# Supplementary Note: Sequence Variants of a Minibinder Against a TfoX N-terminal Domain-Containing Protein

## Sequences and binding site

The target is a TfoX N-terminal domain-containing protein from unclassified Brevundimonas, and the binder is a 65-residue minibinder of three helices.

Target sequence: MAWDPDFGDWVQDHLSGLGRFEIKRMFGGAGALKGGAMFAILSSDTIWLKADDALAAEMAEEGSVRFEYGPPEKRRTLPYWSVPSAAMDDPEQALEWARRAVEVAFRPKPPRKRSSRP

Starting binder sequence: MSILEALDKSEREFRERLKKEKGLSKEEKAEILLDIAEDVFKEAGLEEKFDDFADVMRAFIYFYQ

A model of the two together, with the target as the first chain:
Amino acid sequence: MAWDPDFGDWVQDHLSGLGRFEIKRMFGGAGALKGGAMFAILSSDTIWLKADDALAAEMAEEGSVRFEYGPPEKRRTLPYWSVPSAAMDDPEQALEWARRAVEVAFRPKPPRKRSSRP
Amino acid sequence: MSILEALDKSEREFRERLKKEKGLSKEEKAEILLDIAEDVFKEAGLEEKFDDFADVMRAFIYFYQ
């Protein structure tokens, strides 16, 4: 599936209230990064915002769905949720959700306690 | 090297590897990509950042030509 640069340009404008951020093409889609942290992925003409459990619950109440991929017998998910449809039509709503996703993306990761190898 | 440069290098090396290998499943391609990207991030001093991108890279392979 080819990346559409026009969608990237649209997202840059729609979320311009965030200030500077980068859209980086990544294989079959794109990531949106601020300060080196990925706060969204761009796929299927949709903005998928990075969310912790609390933000995800609020997004789900607004009709958002979690990103899924892979074959039916082995579905995988990412912690990215579709921005509510109202936000696609309203930059102020999109910005409100996106600012929270940026905060999630900047959250320090806890130290890894489990390792695949010592 | 920046995260953006590490992602670019990972994609370039992945594309070069795919020129030599045919008939790979999406799962096999994802494992190859993640192996390459992990080494690239490690070499760039970005090892602690790798996990932030790994699951997304795996997902995007399923949409990759």
């Amino acid at each position: 599936m080819a990346w559409d640069p026009d969608f990237g340009d649209w997202v840059q404008d729609h979320l311009s209230g965030l200030g500077r951020f980068e859209i980086k093409r990544m294989f079959g889609g794109a990531g949106a990064l601020k300060g080196g942290a990925m706060f969204a992925i761009l796929s299927s003409d949709t903005i998928w915002l990075k969310a912790d459990d609390a933000l995800a619950a609020e997004m789900a109440e607004e009709g958002s769905v979690r990103f899924e991929y892979g074959p039916p017998e082995k579905r995988r998910t990412l912690p990215y949720w579709s921005v509510p449809s109202a936000a696609m039509d309203d930059p102020e709503q999109a910005l409100e959700w996106a600012r929270r996703a940026v905060e999630v993306a900047f959250r320090p990761k806890p130290p890894r306690k489990r390792s695949s190898r010592p | 090297m920046s995260i953006l440069e590490a992602l670019d290098k990972s994609e370039r090396e992945f594309r070069e590897r795919l020129k030599k290998e045919k008939g790979l499943s999406k799962e096999e391609k994802a494992e190859i990509l993640l192996d390459i990207a992990e080494d690239v991030f490690k070499e760039a001093g970005l090892e602690e950042k790798f996990d932030d991108f790994a699951d997304v890279m795996r997902a995007f392979i399923y949409f990759y030509q």

Structures and binding effects alike are computed with a model; none is measured.

The site on the target combines a greasy patch with a positively charged rim. Met26, Ala30, Leu33, Met38 and Ile41 lie in strands, with Phe27 and Gly28 in an adjoining loop. Phe67, Tyr69, Gly70 and Pro71 form a second, loop-borne surface. Lys24, Arg25, Arg76, Lys109 and Arg112 supply positive charge.

In the starting model, binder helix 1 places Leu4, Leu7, Glu11 and Phe14 along the target's Glu22 to Phe27 stretch, and binder Asp8 pairs with target Lys24. Helix 3 supplies most of the remaining contact: binder Phe53, Val56 and Phe60 cover the greasy strands, while Ala59, Tyr62 and Phe63 face the Tyr69 surface. Each variant below is compared with the current lead, the best design so far.

## F63K

The F63K variant should bind the target more tightly than the starting design. Position 63 is near the end of binder helix 3, where Phe63 rests against target Phe67 and Tyr69. Lys63 gives up both contacts and hydrogen-bonds to target Ser44. Nearby, binder Phe60 gains contact with target Phe27, and binder Tyr64 gains a hydrogen bond to target Ser43. A polar side chain probably suits this edge because it can engage the serines. F63K is carried forward.

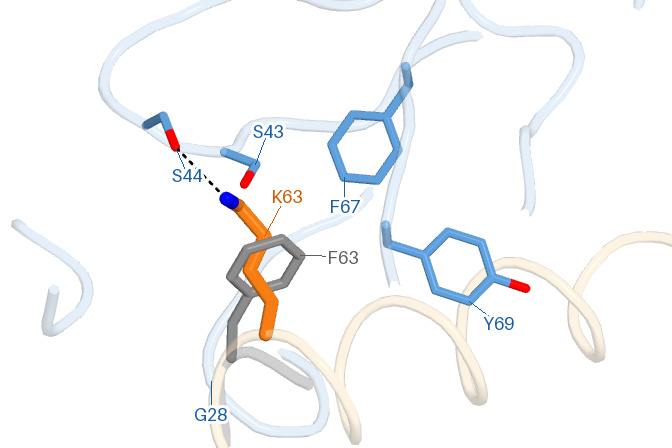
F63K beside target Gly28, Ser43, Ser44, Phe67 and Tyr69, with the old side chain in gray, the new one in orange and target residues in blue. Here and below, any dashes link polar atoms that lie close in one sampled model; only those that persist from model to model count as bonds in the text.

## D55S and R58L

D55S together with R58L leaves a binder predicted to be about as good as the current lead. Both positions are in helix 3. Asp55 has only slight contact with target Tyr69 and Leu78, and Ser55 keeps just a trace of it, at Leu78. Arg58 lies against target Tyr69 and Arg76, although its positive charge sits close to that of Arg76. Leu58 removes the charge clash but keeps only Tyr69. Binder Asp52 also gains a salt bridge with target Lys50. The contacts do not show how these changes balance, and the lead is unchanged.

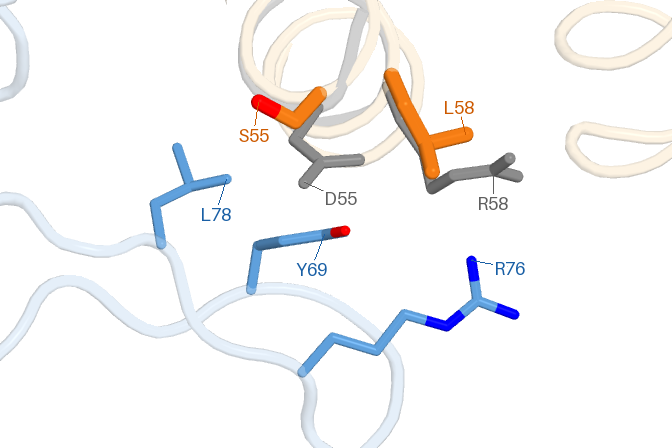
R58L and D55S beside target Tyr69, Arg76 and Leu78.

## E27Q and Y64F

From what the model says, E27Q with Y64F likely has little or no effect on binding. Glu27, in binder helix 2, forms a salt bridge with target Lys74; Gln27 has no lasting contact. Tyr64, in the loop after helix 3, touches target Gly28 and Gly29 and hydrogen-bonds to Ser43. Phe64 keeps the glycine contacts without that bond. Binder Lys63 also loses its bond to Ser44, while binder Glu11 gains contact with target Met26. The lost polar contacts are probably worth little here. The lead stays as it was.

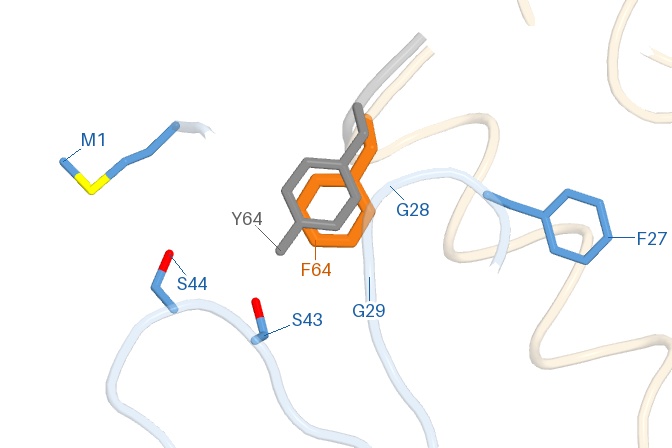
Y64F beside target Met1, Phe27, Gly28, Gly29, Ser43 and Ser44.

## Y64F

The Y64F variant should bind the target about as well as the current lead. This is the previous loop substitution alone, with Glu27 restored. The changes around it are the same: Phe64 stays on target Gly28 and Gly29, the hydrogen bonds from binder positions 64 and 63 to Ser43 and Ser44 disappear, and binder Glu11 reaches target Met26. The tyrosine's hydroxyl therefore appears dispensable, its aromatic ring being enough. The substitution is not carried forward.

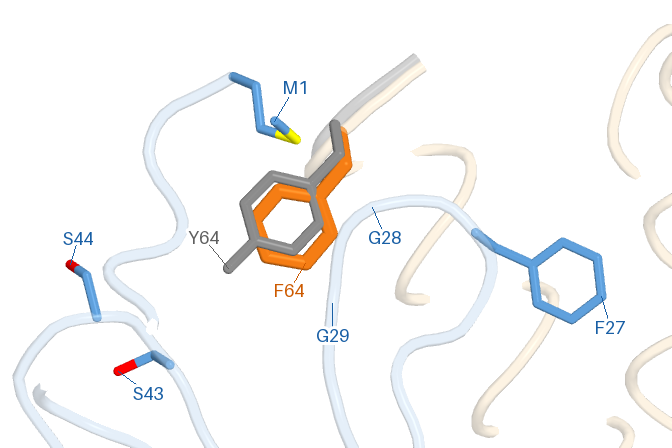
Y64F, as a single substitution, beside target Met1, Phe27, Gly28, Gly29, Ser43 and Ser44.

## R58Y

R58Y leaves the binder weaker, according to the prediction. Tyr58 touches the same two target residues as Arg58, Tyr69 and Arg76, and it removes the like charge near Arg76. On those grounds it might have been expected to help. The only other recorded change is the loss of the hydrogen bond between binder Lys63 and target Ser44, a loss that Y64F also shows without a predicted penalty. The contacts therefore do not explain the result. Arg58 is retained.

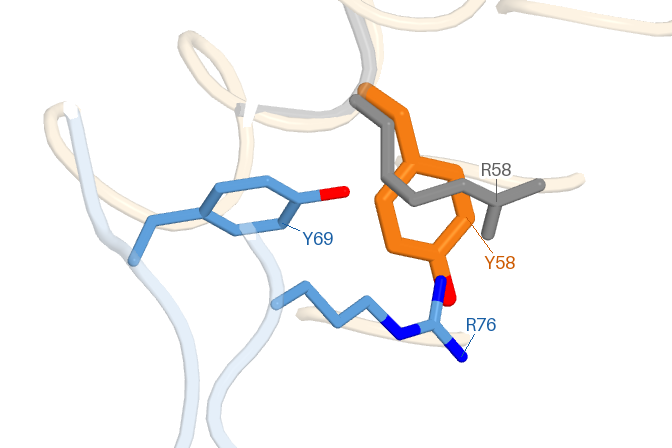
R58Y beside target Tyr69 and Arg76.

## F14I and R58Y

From what the model says, F14I with R58Y likely has no clear effect on binding. Position 14 is in helix 1, where both Phe14 and the smaller, non-aromatic Ile14 rest on target Phe27. Tyr58 again touches target Tyr69 and Arg76, now with a hydrogen bond to Arg76. Binder Leu7 gains target Leu33 and Val56 gains Met26, but binder Leu33, Met57 and Phe60 all lose target Phe27. R58Y is predicted to be harmful alone, so F14I may offset it, though F14I is not modelled by itself. The lead is unchanged.

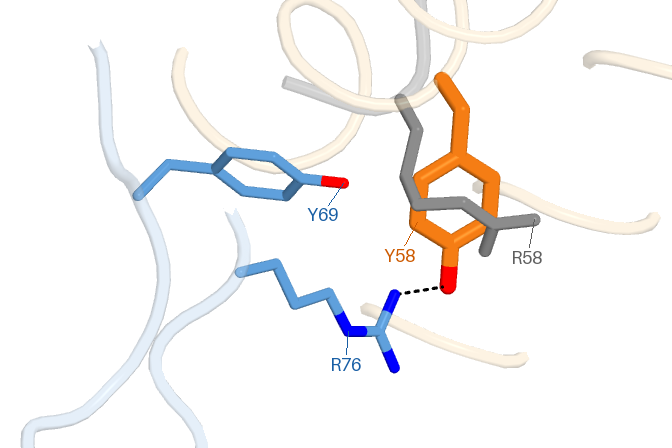
R58Y, from the variant that also carries F14I, beside target Tyr69 and Arg76.

## R58Y and F60L

The variant with R58Y and F60L should bind the target less tightly than the current lead. Phe60, in helix 3, covers target Met26, Phe27, Gly29, Ala30 and Ile41; Leu60 keeps only Met26. Binder Glu11 also loses a hydrogen bond to the backbone of target Phe27, while binder Asp35 gains a salt bridge with Arg117. Leucine is smaller than phenylalanine and lacks its ring, which may explain the lost coverage. Since R58Y alone is also predicted to weaken binding, the share due to F60L is unknown. Neither is kept.

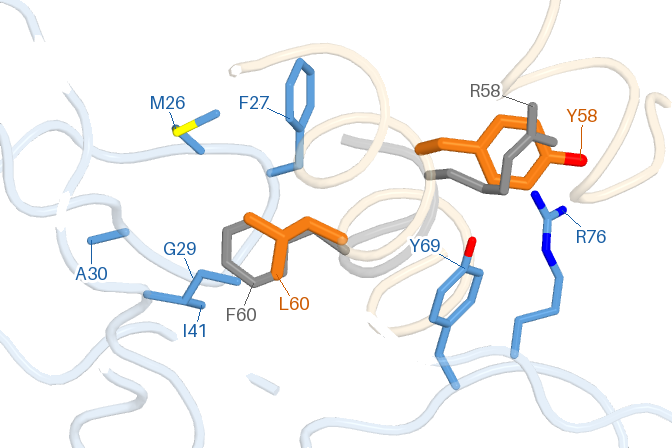
F60L and R58Y beside target Met26, Phe27, Gly29, Ala30, Ile41, Tyr69 and Arg76.

## E11I and M57Y

E11I with M57Y leaves a far weaker binder by prediction, and the model no longer places it reliably on the target. In the lead, helix 1 residue Glu11 touches target Phe27 and hydrogen-bonds to its backbone, while helix 3 residue Met57 also rests on Phe27. Isoleucine cannot make a side-chain hydrogen bond, which may contribute. With no dependable pose, new contacts cannot be read, and the two substitutions cannot be separated. Glu11 and Met57 remain.

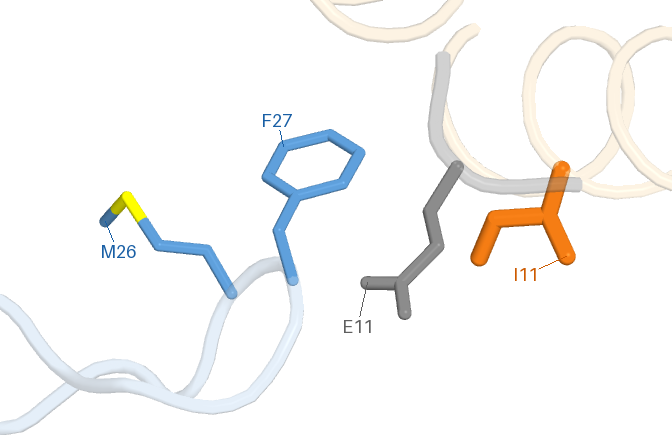
E11I laid onto the earlier design's pose, beside target Met26 and Phe27.

## F14G and I61G

From what the model says, F14G with I61G likely enhances binding. Phe14 in helix 1 rests on target Phe27, and Ile61 in helix 3 only grazes it; both glycines keep slight contact. Binder Leu7 gains target Leu33, Asp8 gains Lys24 and Glu11 gains Arg25, while Arg58 loses Tyr69 and Arg76, and Phe60 loses Phe27. Removing bulk near Phe27 may give neighboring side chains room to engage. Glycine usually loosens helices, so the result is not an obvious one. The pair is carried forward, with no way yet to divide the credit.

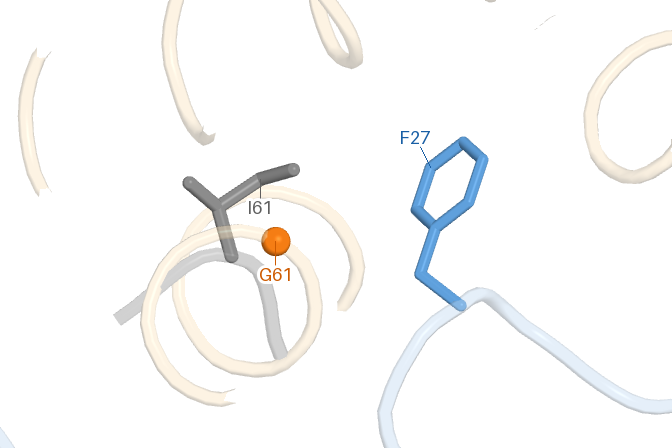
I61G beside target Phe27.

## G61L

The G61L variant should bind the target less tightly than the current lead. Leu61 makes firmer contact with target Phe27 than Gly61 does, and binder Asp51 gains a salt bridge with Arg112. Binder Tyr64 also gains Met1 and Gly28. Against this, binder Phe53 loses target Met26, and Phe60 loses both its packing on Gly28 and the hydrogen bond between its backbone and that of Gly28. Leucine's size may disturb these neighbors. This single substitution indicates that, with Gly14 present, glycine is preferred to leucine at position 61. Gly61 stays.

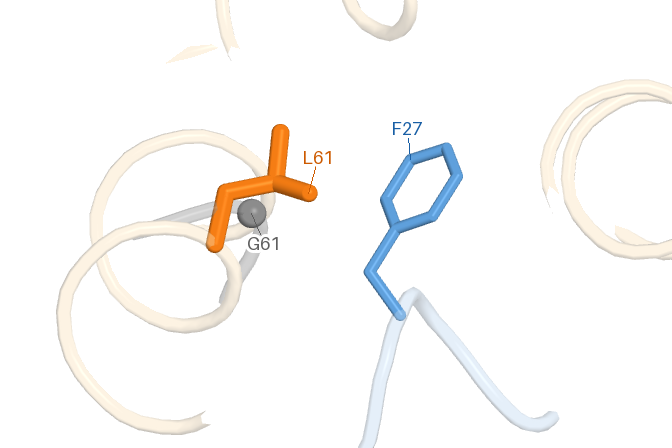
G61L beside target Phe27.

## V56L and F60S

V56L with F60S leaves the binder far weaker, as modelled. Both positions are in helix 3. Val56 touches target Met26, Met38, Ile41 and Tyr80; Leu56 drops Tyr80 but adds Ala30 and Gly31. Phe60 covers Met26, Gly28, Gly29, Ala30, Ile41 and Ser43, and its backbone bonds to Gly28. Ser60 retains only Met26, with a hydrogen bond to that residue's backbone. A small polar side chain is probably a poor replacement for an aromatic ring on this greasy patch, although V56L may also contribute. Neither is adopted.

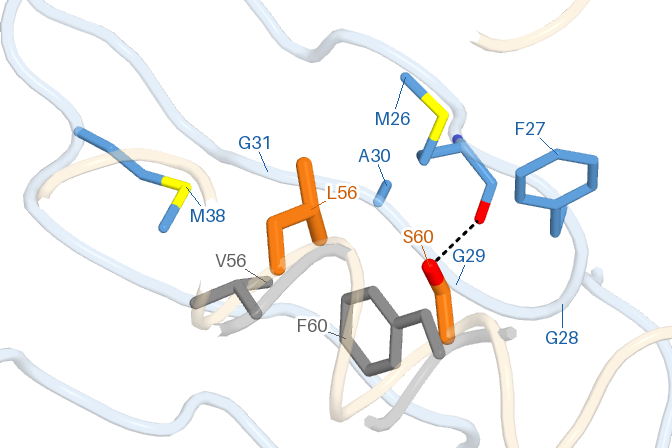
F60S and V56L beside target Met26, Phe27, Gly28, Gly29, Ala30, Gly31 and Met38.

## E27N and F60Y

From what the model says, E27N with F60Y likely diminishes binding. In the current lead, Glu27 has no lasting target contact, and neither does Asn27. Tyr60 keeps all of Phe60's packing and adds hydrogen bonds to the backbones of target Ala30 and Leu42. It loses the backbone-to-backbone bond with Gly28, however, and binder Phe53 and Val56 both lose target Met26. The added hydroxyl may fit poorly in greasy surroundings, but E27N is not excluded as a contributor. The lead is unchanged.

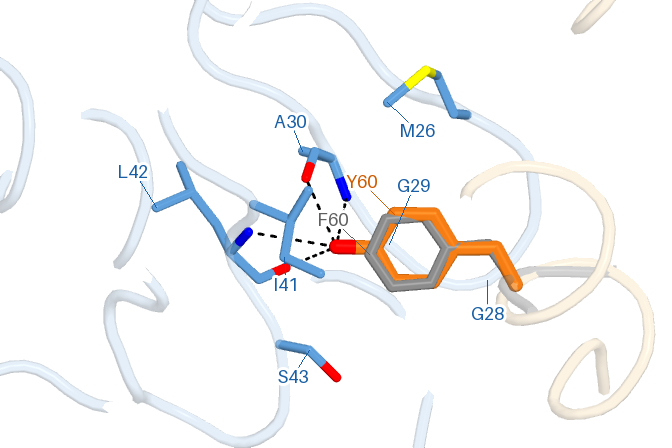
F60Y beside target Met26, Gly28, Gly29, Ala30, Ile41, Leu42 and Ser43.

## L7F and D55W

The variant with L7F and D55W should bind the target far less tightly than the current lead. In helix 1, Phe7 touches the same target residues as Leu7: Lys24, Met26 and Leu33. In helix 3, Trp55 swaps slight contact with Tyr69 and Leu78 for packing on Ser115 and Arg117. Binder Asp8 loses target Lys24, and Glu11 loses Arg25 and Phe27, despite new salt bridges from binder Glu31 to Arg76 and Asp52 to Lys50. The added aromatic bulk may disturb helix 1's contacts, but the pair does not show which substitution matters. Leu7 and Asp55 remain.

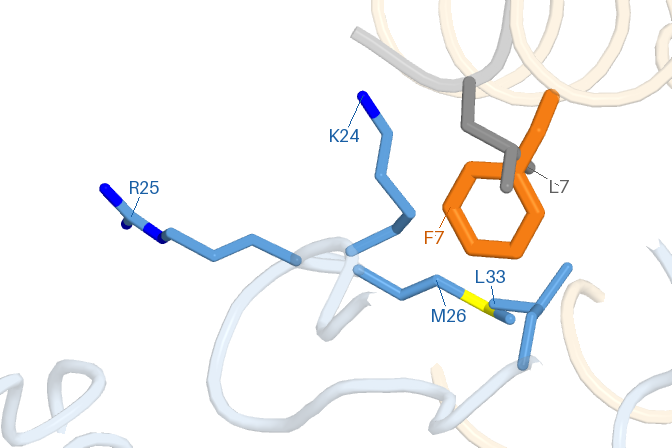
L7F beside target Lys24, Arg25, Met26 and Leu33.

## S10Y and K63N

S10Y with K63N leaves a stronger binder, by prediction. Ser10 in helix 1 barely reaches target Phe27, whereas Tyr10 packs against it. In helix 3, Lys63 now rests on target Phe67, and Asn63 makes only faint contacts with Met1, Gly28, Phe67 and Tyr69. Binder Tyr64 gains Gly28, while Glu11 loses its hydrogen bond to the backbone of Phe27, and Phe53 and Val56 lose Met26. An aromatic residue facing Phe27 is a plausible source of the gain, but the pair is not separated. Both substitutions are carried forward.

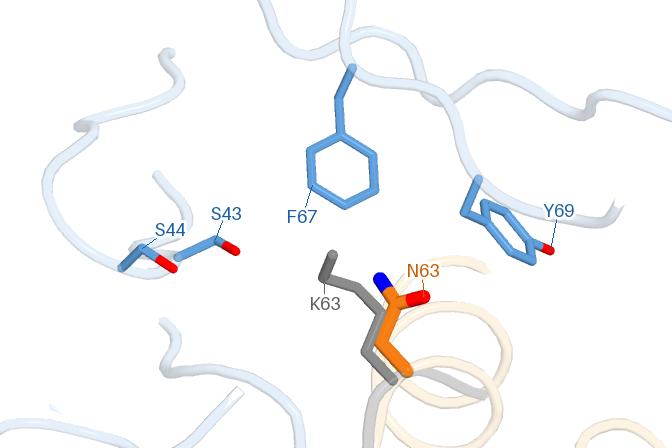
K63N beside target Ser43, Ser44, Phe67 and Tyr69.

## D51Q and A59R

From what the model says, D51Q with A59R likely diminishes binding severely, and no reliable placement on the target remains. Both positions are in helix 3. Asp51 lies at the fringe of target Arg112, and Ala59 sits against Tyr69. Arginine is much larger than alanine and adds positive charge near an already positive rim, which may be hard to accommodate. Losing Asp51's negative charge could also matter. The lead keeps both original residues.

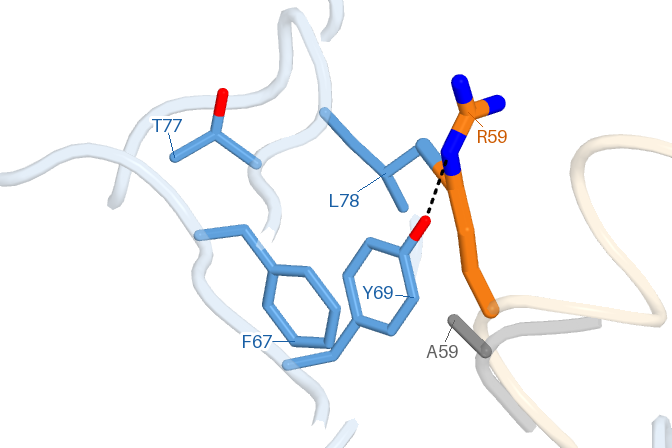
A59R beside target Phe67, Tyr69, Thr77 and Leu78.

## D52E and Y64I

The variant with D52E and Y64I should bind the target about as well as the current lead. Asp52 in helix 3 pairs with target Lys109; Glu52 pairs with Lys50 instead and hydrogen-bonds to Tyr80. In the loop, Ile64 keeps target Phe27 but loses Gly28. Binder Ile3 and Leu4 gain Leu33, and Tyr10 gains Met26, while Glu11 loses Arg25, Val56 loses Tyr80 and Phe60 loses its backbone bond to Gly28. Keeping a negative charge at position 52 may help preserve binding. The lead stays as it was.

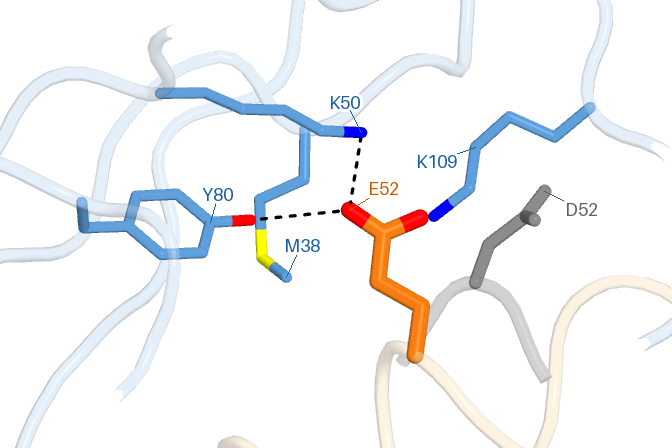
D52E beside target Met38, Lys50, Tyr80 and Lys109.

## E11S and F53V

E11S with F53V leaves a weaker binder in the model's estimate. Glu11 in helix 1 packs on target Arg25; Ser11 instead hydrogen-bonds to that residue's backbone. Phe53 in helix 3 covers target Leu33 and Met38, but Val53 reaches only Met38. New contacts from binder Ile3 to Leu33, Tyr10 to Met26 and Ala59 to Leu78 do not compensate. The loss of negative charge beside Arg25 and of aromatic bulk over Leu33 could each contribute. Neither substitution is kept.

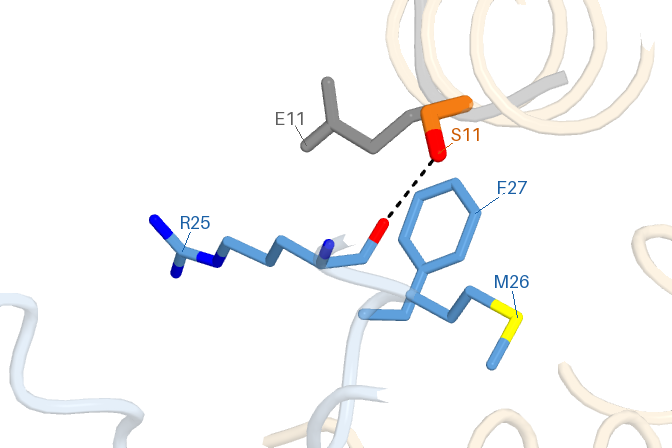
E11S beside target Arg25, Met26 and Phe27.

## F53A and R58Q

From what the model says, F53A with R58Q likely diminishes binding. Ala53 loses target Leu33 and only grazes Met38. Gln58 removes the like charge near Arg76 and makes faint contacts with Tyr69, Arg76 and Arg112. Binder Ile3 gains Leu33, Leu7 gains Met26, and Lys49 hydrogen-bonds to the backbone of Gly36, while Met57 loses Met26 and Tyr64 loses Gly28. Alanine is probably too small to replace phenylalanine's greasy surface, though R58Q may share the blame. The lead is unchanged.

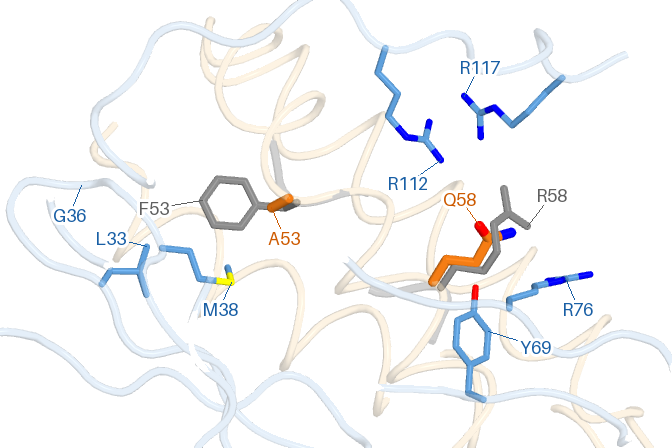
R58Q and F53A beside target Leu33, Gly36, Met38, Tyr69, Arg76, Arg112 and Arg117.

## R58Q and Y62D

The variant with R58Q and Y62D should bind the target far less tightly than the current lead. Tyr62, near the end of helix 3, packs on target Tyr69, Gly70 and Pro71; Asp62 only brushes Tyr69. Gln58 again removes the like charge but barely touches Arg76. Binder Tyr10 gains Met26, and Phe60 loses its backbone bond to Gly28. A small charged residue is likely a poor substitute for an aromatic one on this surface, although the two effects are not separated. Both original residues stay.

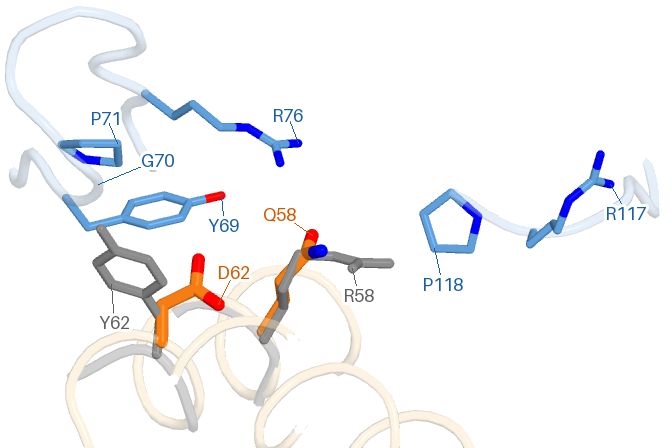
Y62D and R58Q beside target Tyr69, Gly70, Pro71, Arg76, Arg117 and Pro118.

## Final design

The best design overall is the lead established by S10Y with K63N. It differs from the starting binder by S10Y, F14G, I61G and F63N, and its predicted binding is far stronger than the start's.

Final binder sequence: MSILEALDKYEREGRERLKKEKGLSKEEKAEILLDIAEDVFKEAGLEEKFDDFADVMRAFGYNYQ

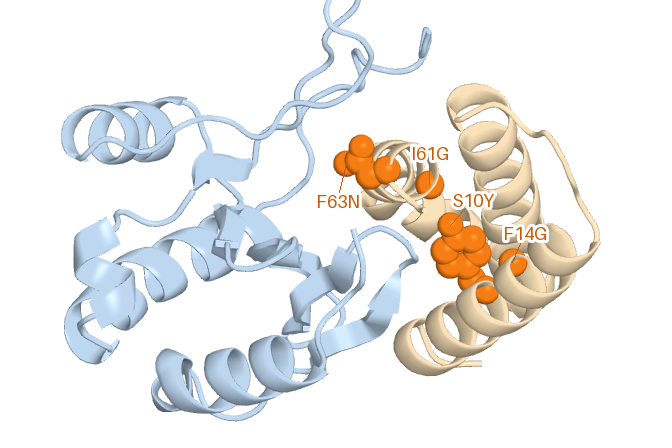
The whole final complex, with the target in pale blue, the binder in pale orange and side chains that differ from the start as orange spheres.

## What this target wants from a binder

The predictions favor a helix that lays large greasy side chains over the target's Met26 to Ile41 patch. Binder Phe60 is central: leucine, serine and tyrosine all appear in weaker variants, though always beside a second substitution. Phe53 follows the same pattern with valine and alanine, so keeping an aromatic residue at both positions is the safer choice. Tyr62 appears to play a similar role over Tyr69, Gly70 and Pro71, where aspartate accompanies a large predicted loss.

Around target Phe27, the predictions favor careful use of bulk. Tyr10 and Gly14 each arrive in an improved pair, so their separate contributions are uncertain. The case for Gly61 is firmer, because leucine there is predicted to be worse by itself. At position 59, small alanine is preferable on present evidence to arginine, which was modelled only alongside D51Q.

Acidic residues suit the positive rim. Asp8 faces Lys24, Glu11 lies by Arg25, and position 52 tolerates either acid, at least when paired with Y64I. Replacing Glu11 with isoleucine or serine coincides with weaker predictions, again in pairs. Position 63 favors a polar residue over phenylalanine: lysine helps alone, and asparagine is part of a later gain. Position 64 is more forgiving, accepting phenylalanine alone and isoleucine beside D52E.

Arg58 is a caution against reading contacts too literally. Its charge sits near Arg76, yet tyrosine alone is predicted to be worse, glutamine appears only in weaker pairs, and leucine merely holds even beside D55S. The predictions favor leaving it in place, for reasons the contacts do not reveal. More broadly, they advise against shrinking the aromatic residues of helix 3, adding bulk at position 61, or giving up acidic charge beside the target's lysines and arginines without a clear replacement.